Minibinder design against [ribosomal protein bS18]-alanine N-acetyltransferase from Johnsonella ignava

Target sequence: MWIRQMLAEDIKDIAYIEKECFKEPWSEKIIEEMYKNSYDFIEMAQESTKTIGYANIRILAPEAELMRLAVLKERRNEGTAQLLLNKILLICKCKGVSVVRLEVRRDNEPATALYKKFGFVQNGIRKDYYSHPTEDAILMEKILNN

Starting binder sequence: MKEFKELAQKYLNAYLMLPEEKQEKVRERFRERVGSNYSDDEVEKILYFAAEYGENVELFLKLAKVIKEVANE

Predicted structure:
Amino acid sequence: MWIRQMLAEDIKDIAYIEKECFKEPWSEKIIEEMYKNSYDFIEMAQESTKTIGYANIRILAPEAELMRLAVLKERRNEGTAQLLLNKILLICKCKGVSVVRLEVRRDNEPATALYKKFGFVQNGIRKDYYSHPTEDAILMEKILNN
Amino acid sequence: MKEFKELAQKYLNAYLMLPEEKQEKVRERFRERVGSNYSDDEVEKILYFAAEYGENVELFLKLAKVIKEVANE
Repeated sequence: MWIRQMLAEDIKDIAYIEKECFKEPWSEKIIEEMYKNSYDFIEMAQESTKTIGYANIRILAPEAELMRLAVLKERRNEGTAQLLLNKILLICKCKGVSVVRLEVRRDNEPATALYKKFGFVQNGIRKDYYSHPTEDAILMEKILNN
Repeated sequence: MKEFKELAQKYLNAYLMLPEEKQEKVRERFRERVGSNYSDDEVEKILYFAAEYGENVELFLKLAKVIKEVANE
């Protein structure tokens, strides 16, 4: 298992993961735009030559937002999401981030449990934030250096 | 400096793959070996900046040796 910075050739692999993991996947064009801008930092989880997950952290110091954390379904519960999150939080520390925020579907218990394990705390709810189906978002944040 | 950064990336990944207890042991042993009061964050930043920017070559090499030792225990 290997965590590395995204390269341009990874756009198609991320698009595949998006289609496998999300009902409203990001397009290749959106992924390319995120790759090219200066505030999205994208890390790949790779085993041998196969991409099995990725994460996107948006950093506008001193704040950051976890935009995506995705692992192929057949490769979940192997510690990949934890490794990605470890790397993302290290990047945040090195970039002068003091707070990391995220939104998660209310009923996504595995993701919520993972974030709590990493010290994120719930600080709000946004009603009917998600669609397909309609669902509340839990807002969570982690204060760094505390 | 591509070769150094690739080596540093390998050791950063090896460090991140360690259980938290072993990560703590790496940081503690490194501080003892270099005789400095680096915080946990500062030790991890040494490794990150070596991997991403090719910085901290001498400190990285010492840290890499500690990572290898702890990983084999």

Every structure described here, and every gain, loss or lack of change, was estimated by computation rather than measured.

1. The first candidate combined V26A, D41N and E44L. On binder helix 3, D41 formed a salt bridge with target K93, and E44 grazed target L90 and K93; V26, on helix 2, had no lasting contact. The modelled interface was essentially unchanged, and the starting sequence remained the working design. N41 rested against target N146, L44 only brushed target L90, K93 and C94, and binder F49 lost its packing on target C94. These small gains and losses may have cancelled out.

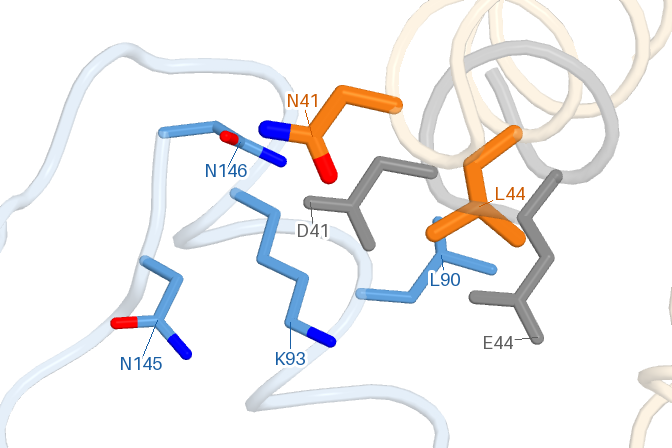
D41N and E44L near target L90, K93, N145 and N146, with old side chains in gray, new ones in orange and target residues in blue. Each close-up shows one of several predicted models, with close polar atoms joined by dashes; a bond that most other predictions lack is treated as absent in the text.

2. M17G, D41Y and K45W changed both contacting helices. M17, on helix 1, lay against target L83, while on helix 3 D41 paired with target K93 and K45 leaned on target C94. The modelled interface deteriorated, and the mutations were dropped. The binder could not be placed reliably, so there were no new contacts to read. Glycine may have loosened the helix, or the two aromatic rings may have crowded the site.

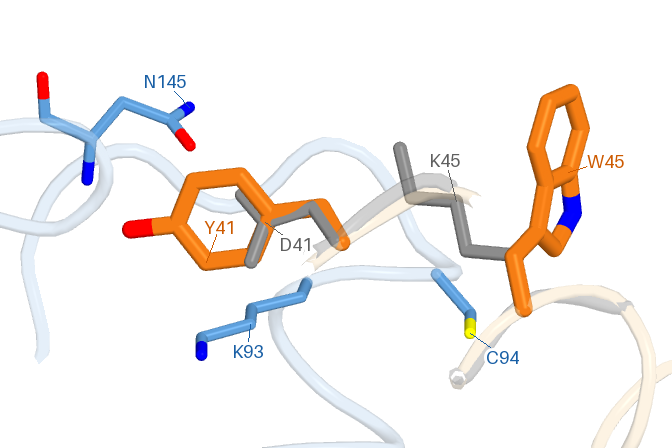
D41Y and K45W, overlaid on the earlier design's pose, beside target K93, C94 and N145.

3. This candidate carried L16A, D41V and Y48R. L16, on helix 1, touched target K87, D41 held its salt bridge, and Y48, on helix 3, covered target L90, I91 and C94. The result was a poorer modelled interface, and the working design stood. No dependable binding pose emerged. Putting a charged arginine over a nonpolar patch was a plausible cause, although shortening L16 or placing helix-disfavoring valine at position 41 could also have contributed.

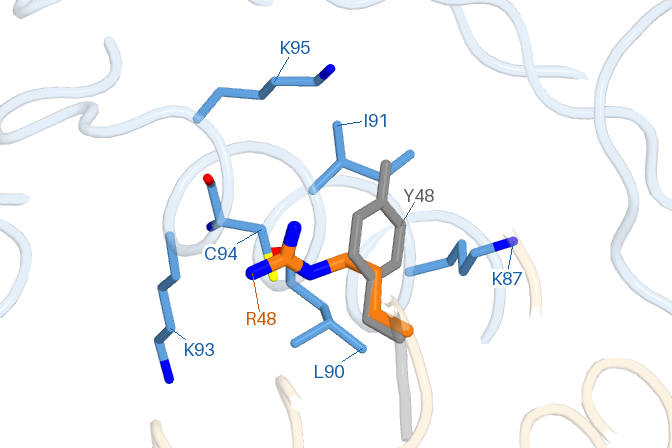
Y48R, overlaid on the earlier design's pose, with target K87, L90, I91 and C94 among the residues drawn.

4. Q9L replaced a helix 1 glutamine that only skimmed target K87. The modelled interface improved, and the candidate became the working design. L9 settled against target W2, on a strand. As the only mutation, it could take the credit, probably because a nonpolar leucine covered the tryptophan ring better than a polar amide did.

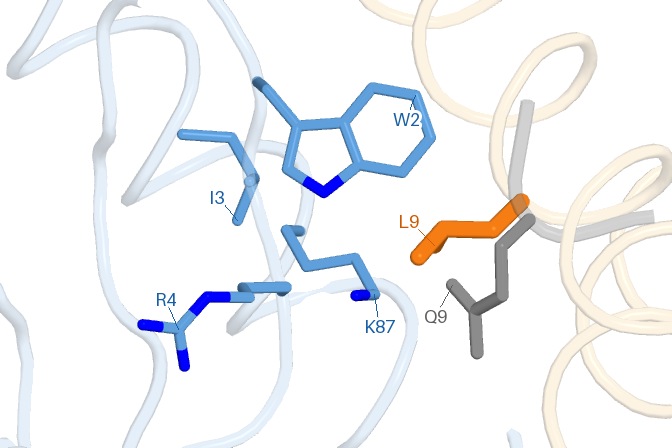
Q9L beside target W2, I3, R4 and K87.

5. E55A removed a negative charge from a binder loop position with no persistent target contact. The modelled interface held level, and the mutation was not kept. A55 did not engage the target either, suggesting that this side chain mattered little to the interface.

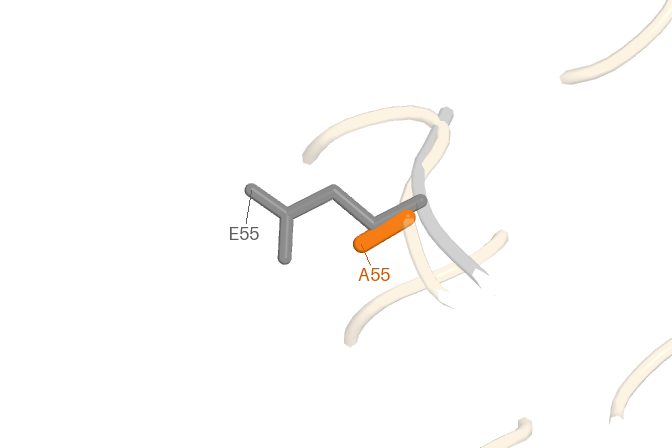
E55A, with no target residue close enough to be drawn.

6. L12H and F49N made two nonpolar residues polar. In the starting design, L12 on helix 1 had rested on target K87, and F49 on helix 3 on target C94. The modelled interface deteriorated sharply, and both were discarded. The binder's placement became uncertain. Histidine may have been a poor partner for the hydrocarbon stretch of the lysine, and either mutation could have disturbed the binder's own packing.

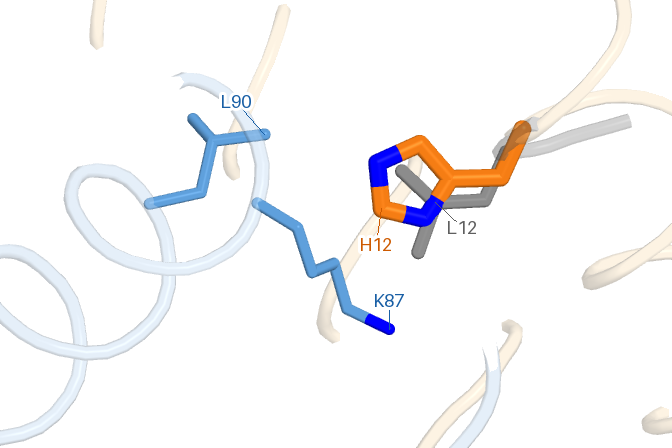
L12H beside target K87 and L90.

7. N13Y altered a helix 1 asparagine that lay against target W2 and I3 and hydrogen-bonded to the backbone of I3. This mutation alone caused a large deterioration in the modelled interface, so N13 stayed. No trustworthy pose was found. A short amide can satisfy an exposed backbone group on a strand, whereas tyrosine was probably too long to keep that bond and too bulky for the space.

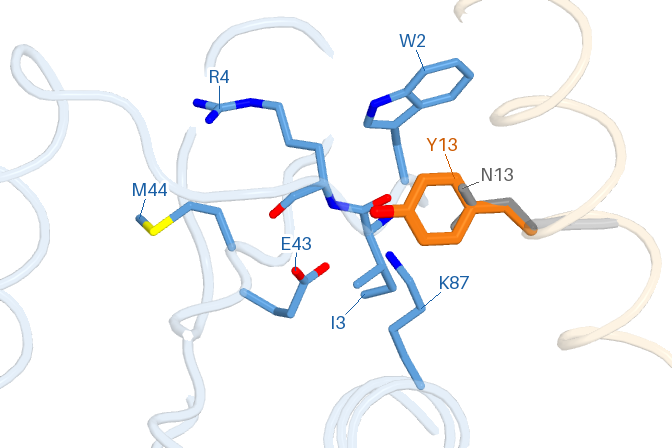
N13Y, overlaid on the earlier design's pose, among target W2, I3, R4, E43, M44 and K87.

8. D41N and E44L returned, this time with L9 present and V26 intact. D41 was still salt-bridged to target K93, and E44 only just reached target L90 and K93. The modelled interface improved, and both mutations were carried forward. L44 now packed against target L90, while N41 lightly touched target K93, N145 and N146. Binder M17 lost contact with target M1, as did binder F49 with target C94. Leucine meeting leucine may have outweighed those losses and the missing salt bridge. The difference from candidate 1 could have come from either position 9 or position 26.

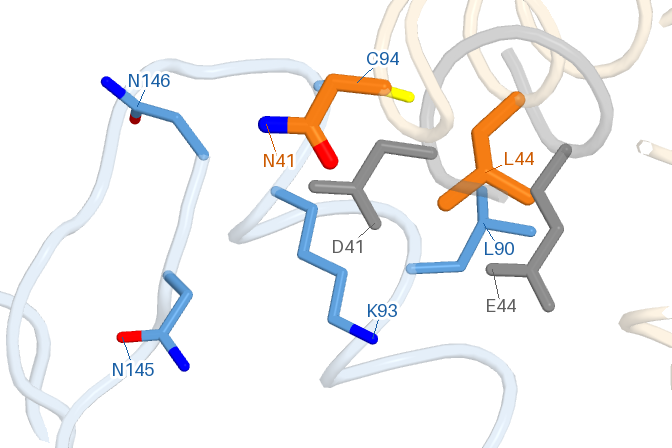
D41N and E44L near target L90, K93, C94, N145 and N146.

9. E28N, F49Y and V57E fell on helices 2, 3 and 4, respectively, and none of the old residues held a steady target contact in the working design. An improvement in the modelled interface followed, and all three were adopted. Y49 grazed target C94, while N28 and E57 stayed out of contact. So small a change in contacts did not explain the gain.

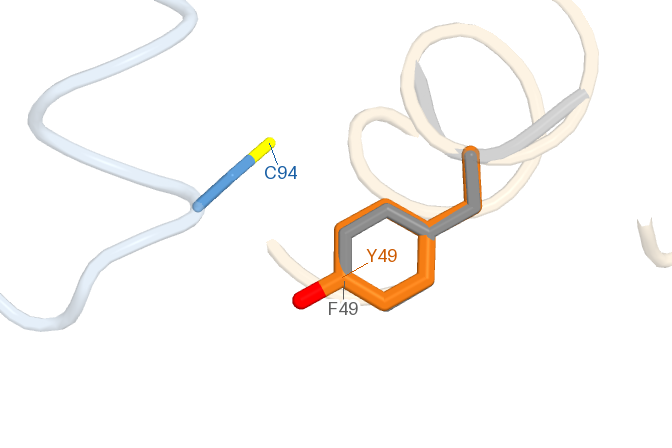
F49Y beside target C94.

10. E6L and Y53D replaced a helix 1 glutamate with no stable target contact and a helix 3 tyrosine that brushed target K95. The modelled interface improved, and the pair joined the working design. L6 made light contact with target W2, and D53 had no steady partner. Leucine may have extended the nonpolar cover over the tryptophan, or aspartate may have suited the nearby target lysines at a distance; the two effects were not separated.

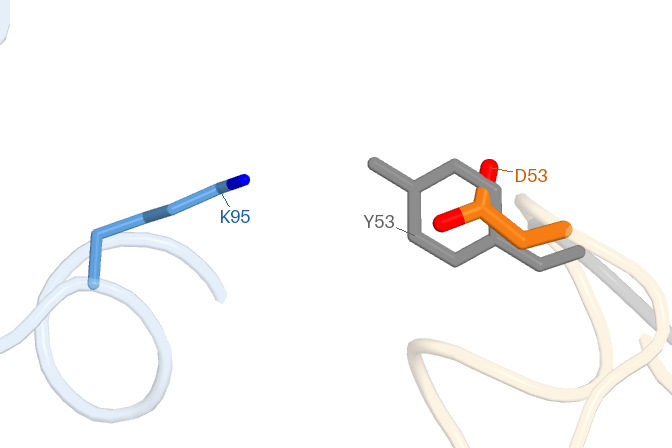
Y53D near target K95.

11. M17A shortened the helix 1 methionine that lay on target L83. It made no appreciable difference to the modelled interface, and M17 was retained. A17 scarcely reached L83, so close packing there appeared dispensable. This suggested that the deterioration in candidate 2 came from glycine's flexibility or the accompanying mutations more than from the loss of methionine.

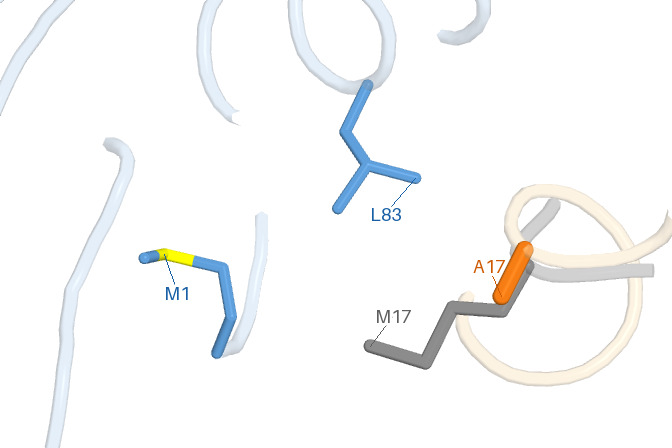
M17A beside target M1 and L83.

12. L9F, Y48L and Y49W changed three contacting residues. L9 rested on target W2 and R4, Y48 spanned target K87, L90, I91, C94 and K95, and Y49 by now hydrogen-bonded to target K95. The modelled interface deteriorated severely, and none was kept. F9 preserved both of its partners, but L48 reached only target L90, I91 and C94, and W49 had no lasting contact. Reduced coverage at position 48 and the lost hydrogen bond were the likeliest causes, though a poor fit of F9 could not be excluded.

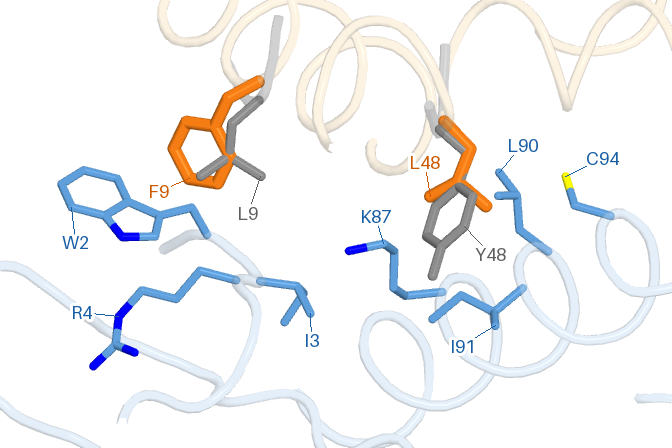
Y48L and L9F with target W2, I3, R4, K87, L90, I91 and C94.

13. L9Q and Y48F restored glutamine in place of the leucine on target W2 and R4, and removed the hydroxyl from the tyrosine lying along the target helix from K87 to K95. The modelled interface became much poorer, leaving the working design as it was. Q9 merely skimmed target W2, and F48 kept only target I91 and C94. The reversal at position 9 probably undid the gain of candidate 4. The narrower reach of F48 hinted that the hydroxyl mattered too, but that mutation was never tested alone.

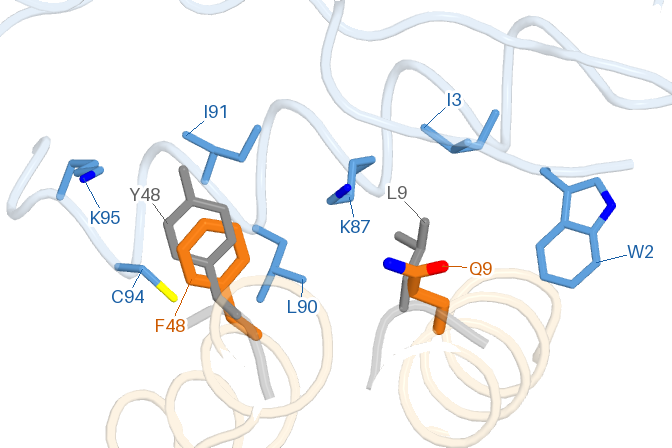
Y48F and L9Q with target W2, I3, K87, L90, I91, C94 and K95.

14. K10Q, L16N and L44K came together. K10, on helix 1, no longer had a consistent target contact, whereas L16 lay on target N86 and K87, and L44 on target L90 and K93. A steep deterioration of the modelled interface ruled the candidate out. Its pose was too uncertain to interpret. Losing two leucines likely stripped away useful nonpolar surface, and K44 would have brought a positive charge close to target K93.

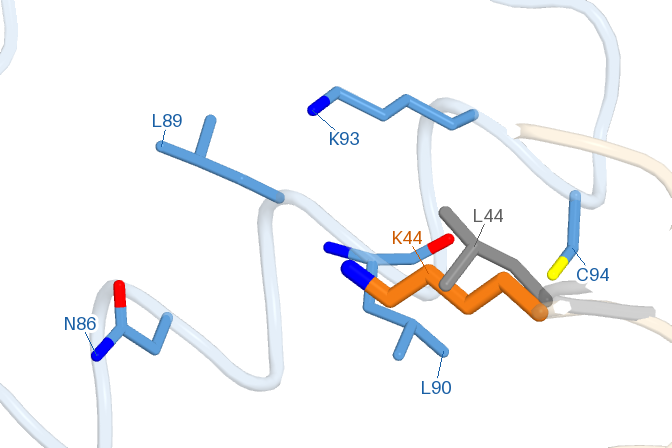
L44K, overlaid on the earlier design's pose, near target N86, L89, L90, K93 and C94.

15. L9W, L16F and N41D enlarged two leucines and restored an aspartate. L9 contacted target W2 and R4, L16 contacted target N86 and K87, and N41 leaned on target K93 while hydrogen-bonding to target N146. The modelled interface deteriorated greatly, and the set was dropped. The binder had no reliable placement. Because earlier working designs had accommodated D41, crowding by one or both new rings seemed the more likely explanation.

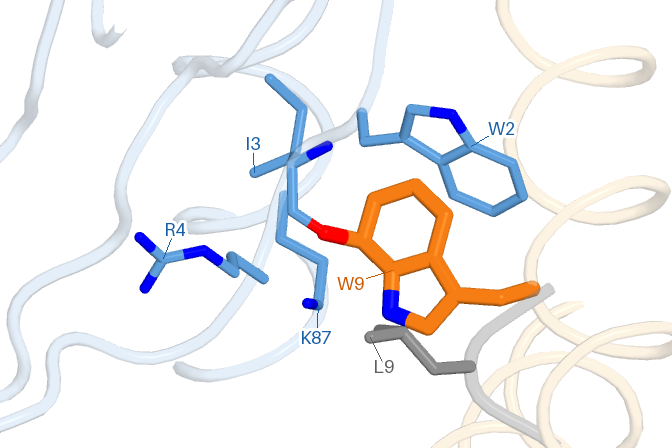
L9W beside target W2, I3, R4 and K87.

16. Y11I, P19S and F60L lay on helix 1, a loop and helix 4, respectively, all without sustained target contact. The modelled interface improved, and the three mutations entered the working design. None of the new residues engaged the target, so the contacts offered no explanation. A change in the binder's internal packing or loop shape was one possibility.

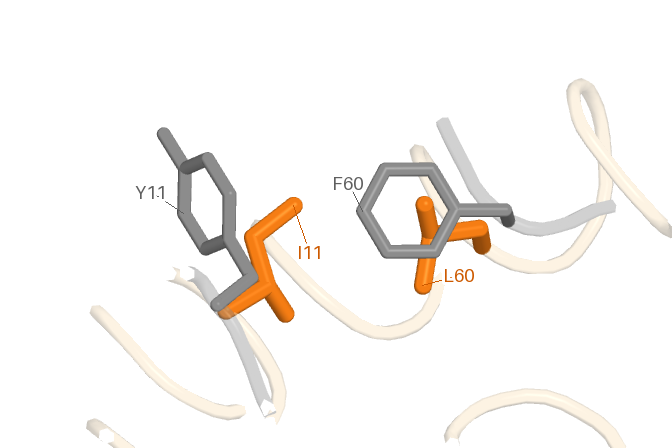
Y11I and F60L, with no target residue close enough to be drawn.

Candidate 16 was the best design overall, with a confidently predicted interface that was greatly improved over the start. It carried E6L, Q9L, Y11I, P19S, E28N, D41N, E44L, F49Y, Y53D, V57E and F60L.

Final binder sequence: MKEFKLLALKILNAYLMLSEEKQEKVRNRFRERVGSNYSDNEVLKILYYAAEDGENEELLLKLAKVIKEVANE

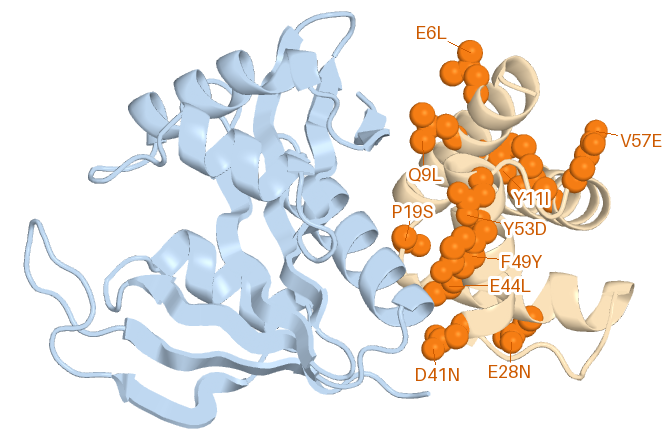
The whole final complex, with the target in pale blue, the binder in pale orange and side chains that differ from the start as orange spheres.

The predictions favored a binder that covered two parts of the target: the strand from W2 to R4 and the helix from L83 to K95. At the strand, they favored leucine at binder position 9 over target W2 and R4, and asparagine at 13 bonded to the backbone of target I3. Both preferences were supported by single mutations. Binder L6 added further cover on the tryptophan.

Along the target helix, the favored surface was largely nonpolar. Binder Y48 made the broadest contact, binder L12 and L16 lay against target K87, and binder Y15 and L44 against target L90. Binder N41 met target K93 and binder K45 met target C94, while position 17 tolerated alanine. The target's lysines thus served mainly as packing surfaces, and the salt bridge to K93 was not required.

The predictions argued against tyrosine at binder position 13 and glutamine at 9. Less certainly, because the mutations came in groups, they also disfavored polar or charged replacements for the leucines at 12, 16 and 44, aromatic rings at 9 and 16, and arginine, leucine or phenylalanine in place of Y48.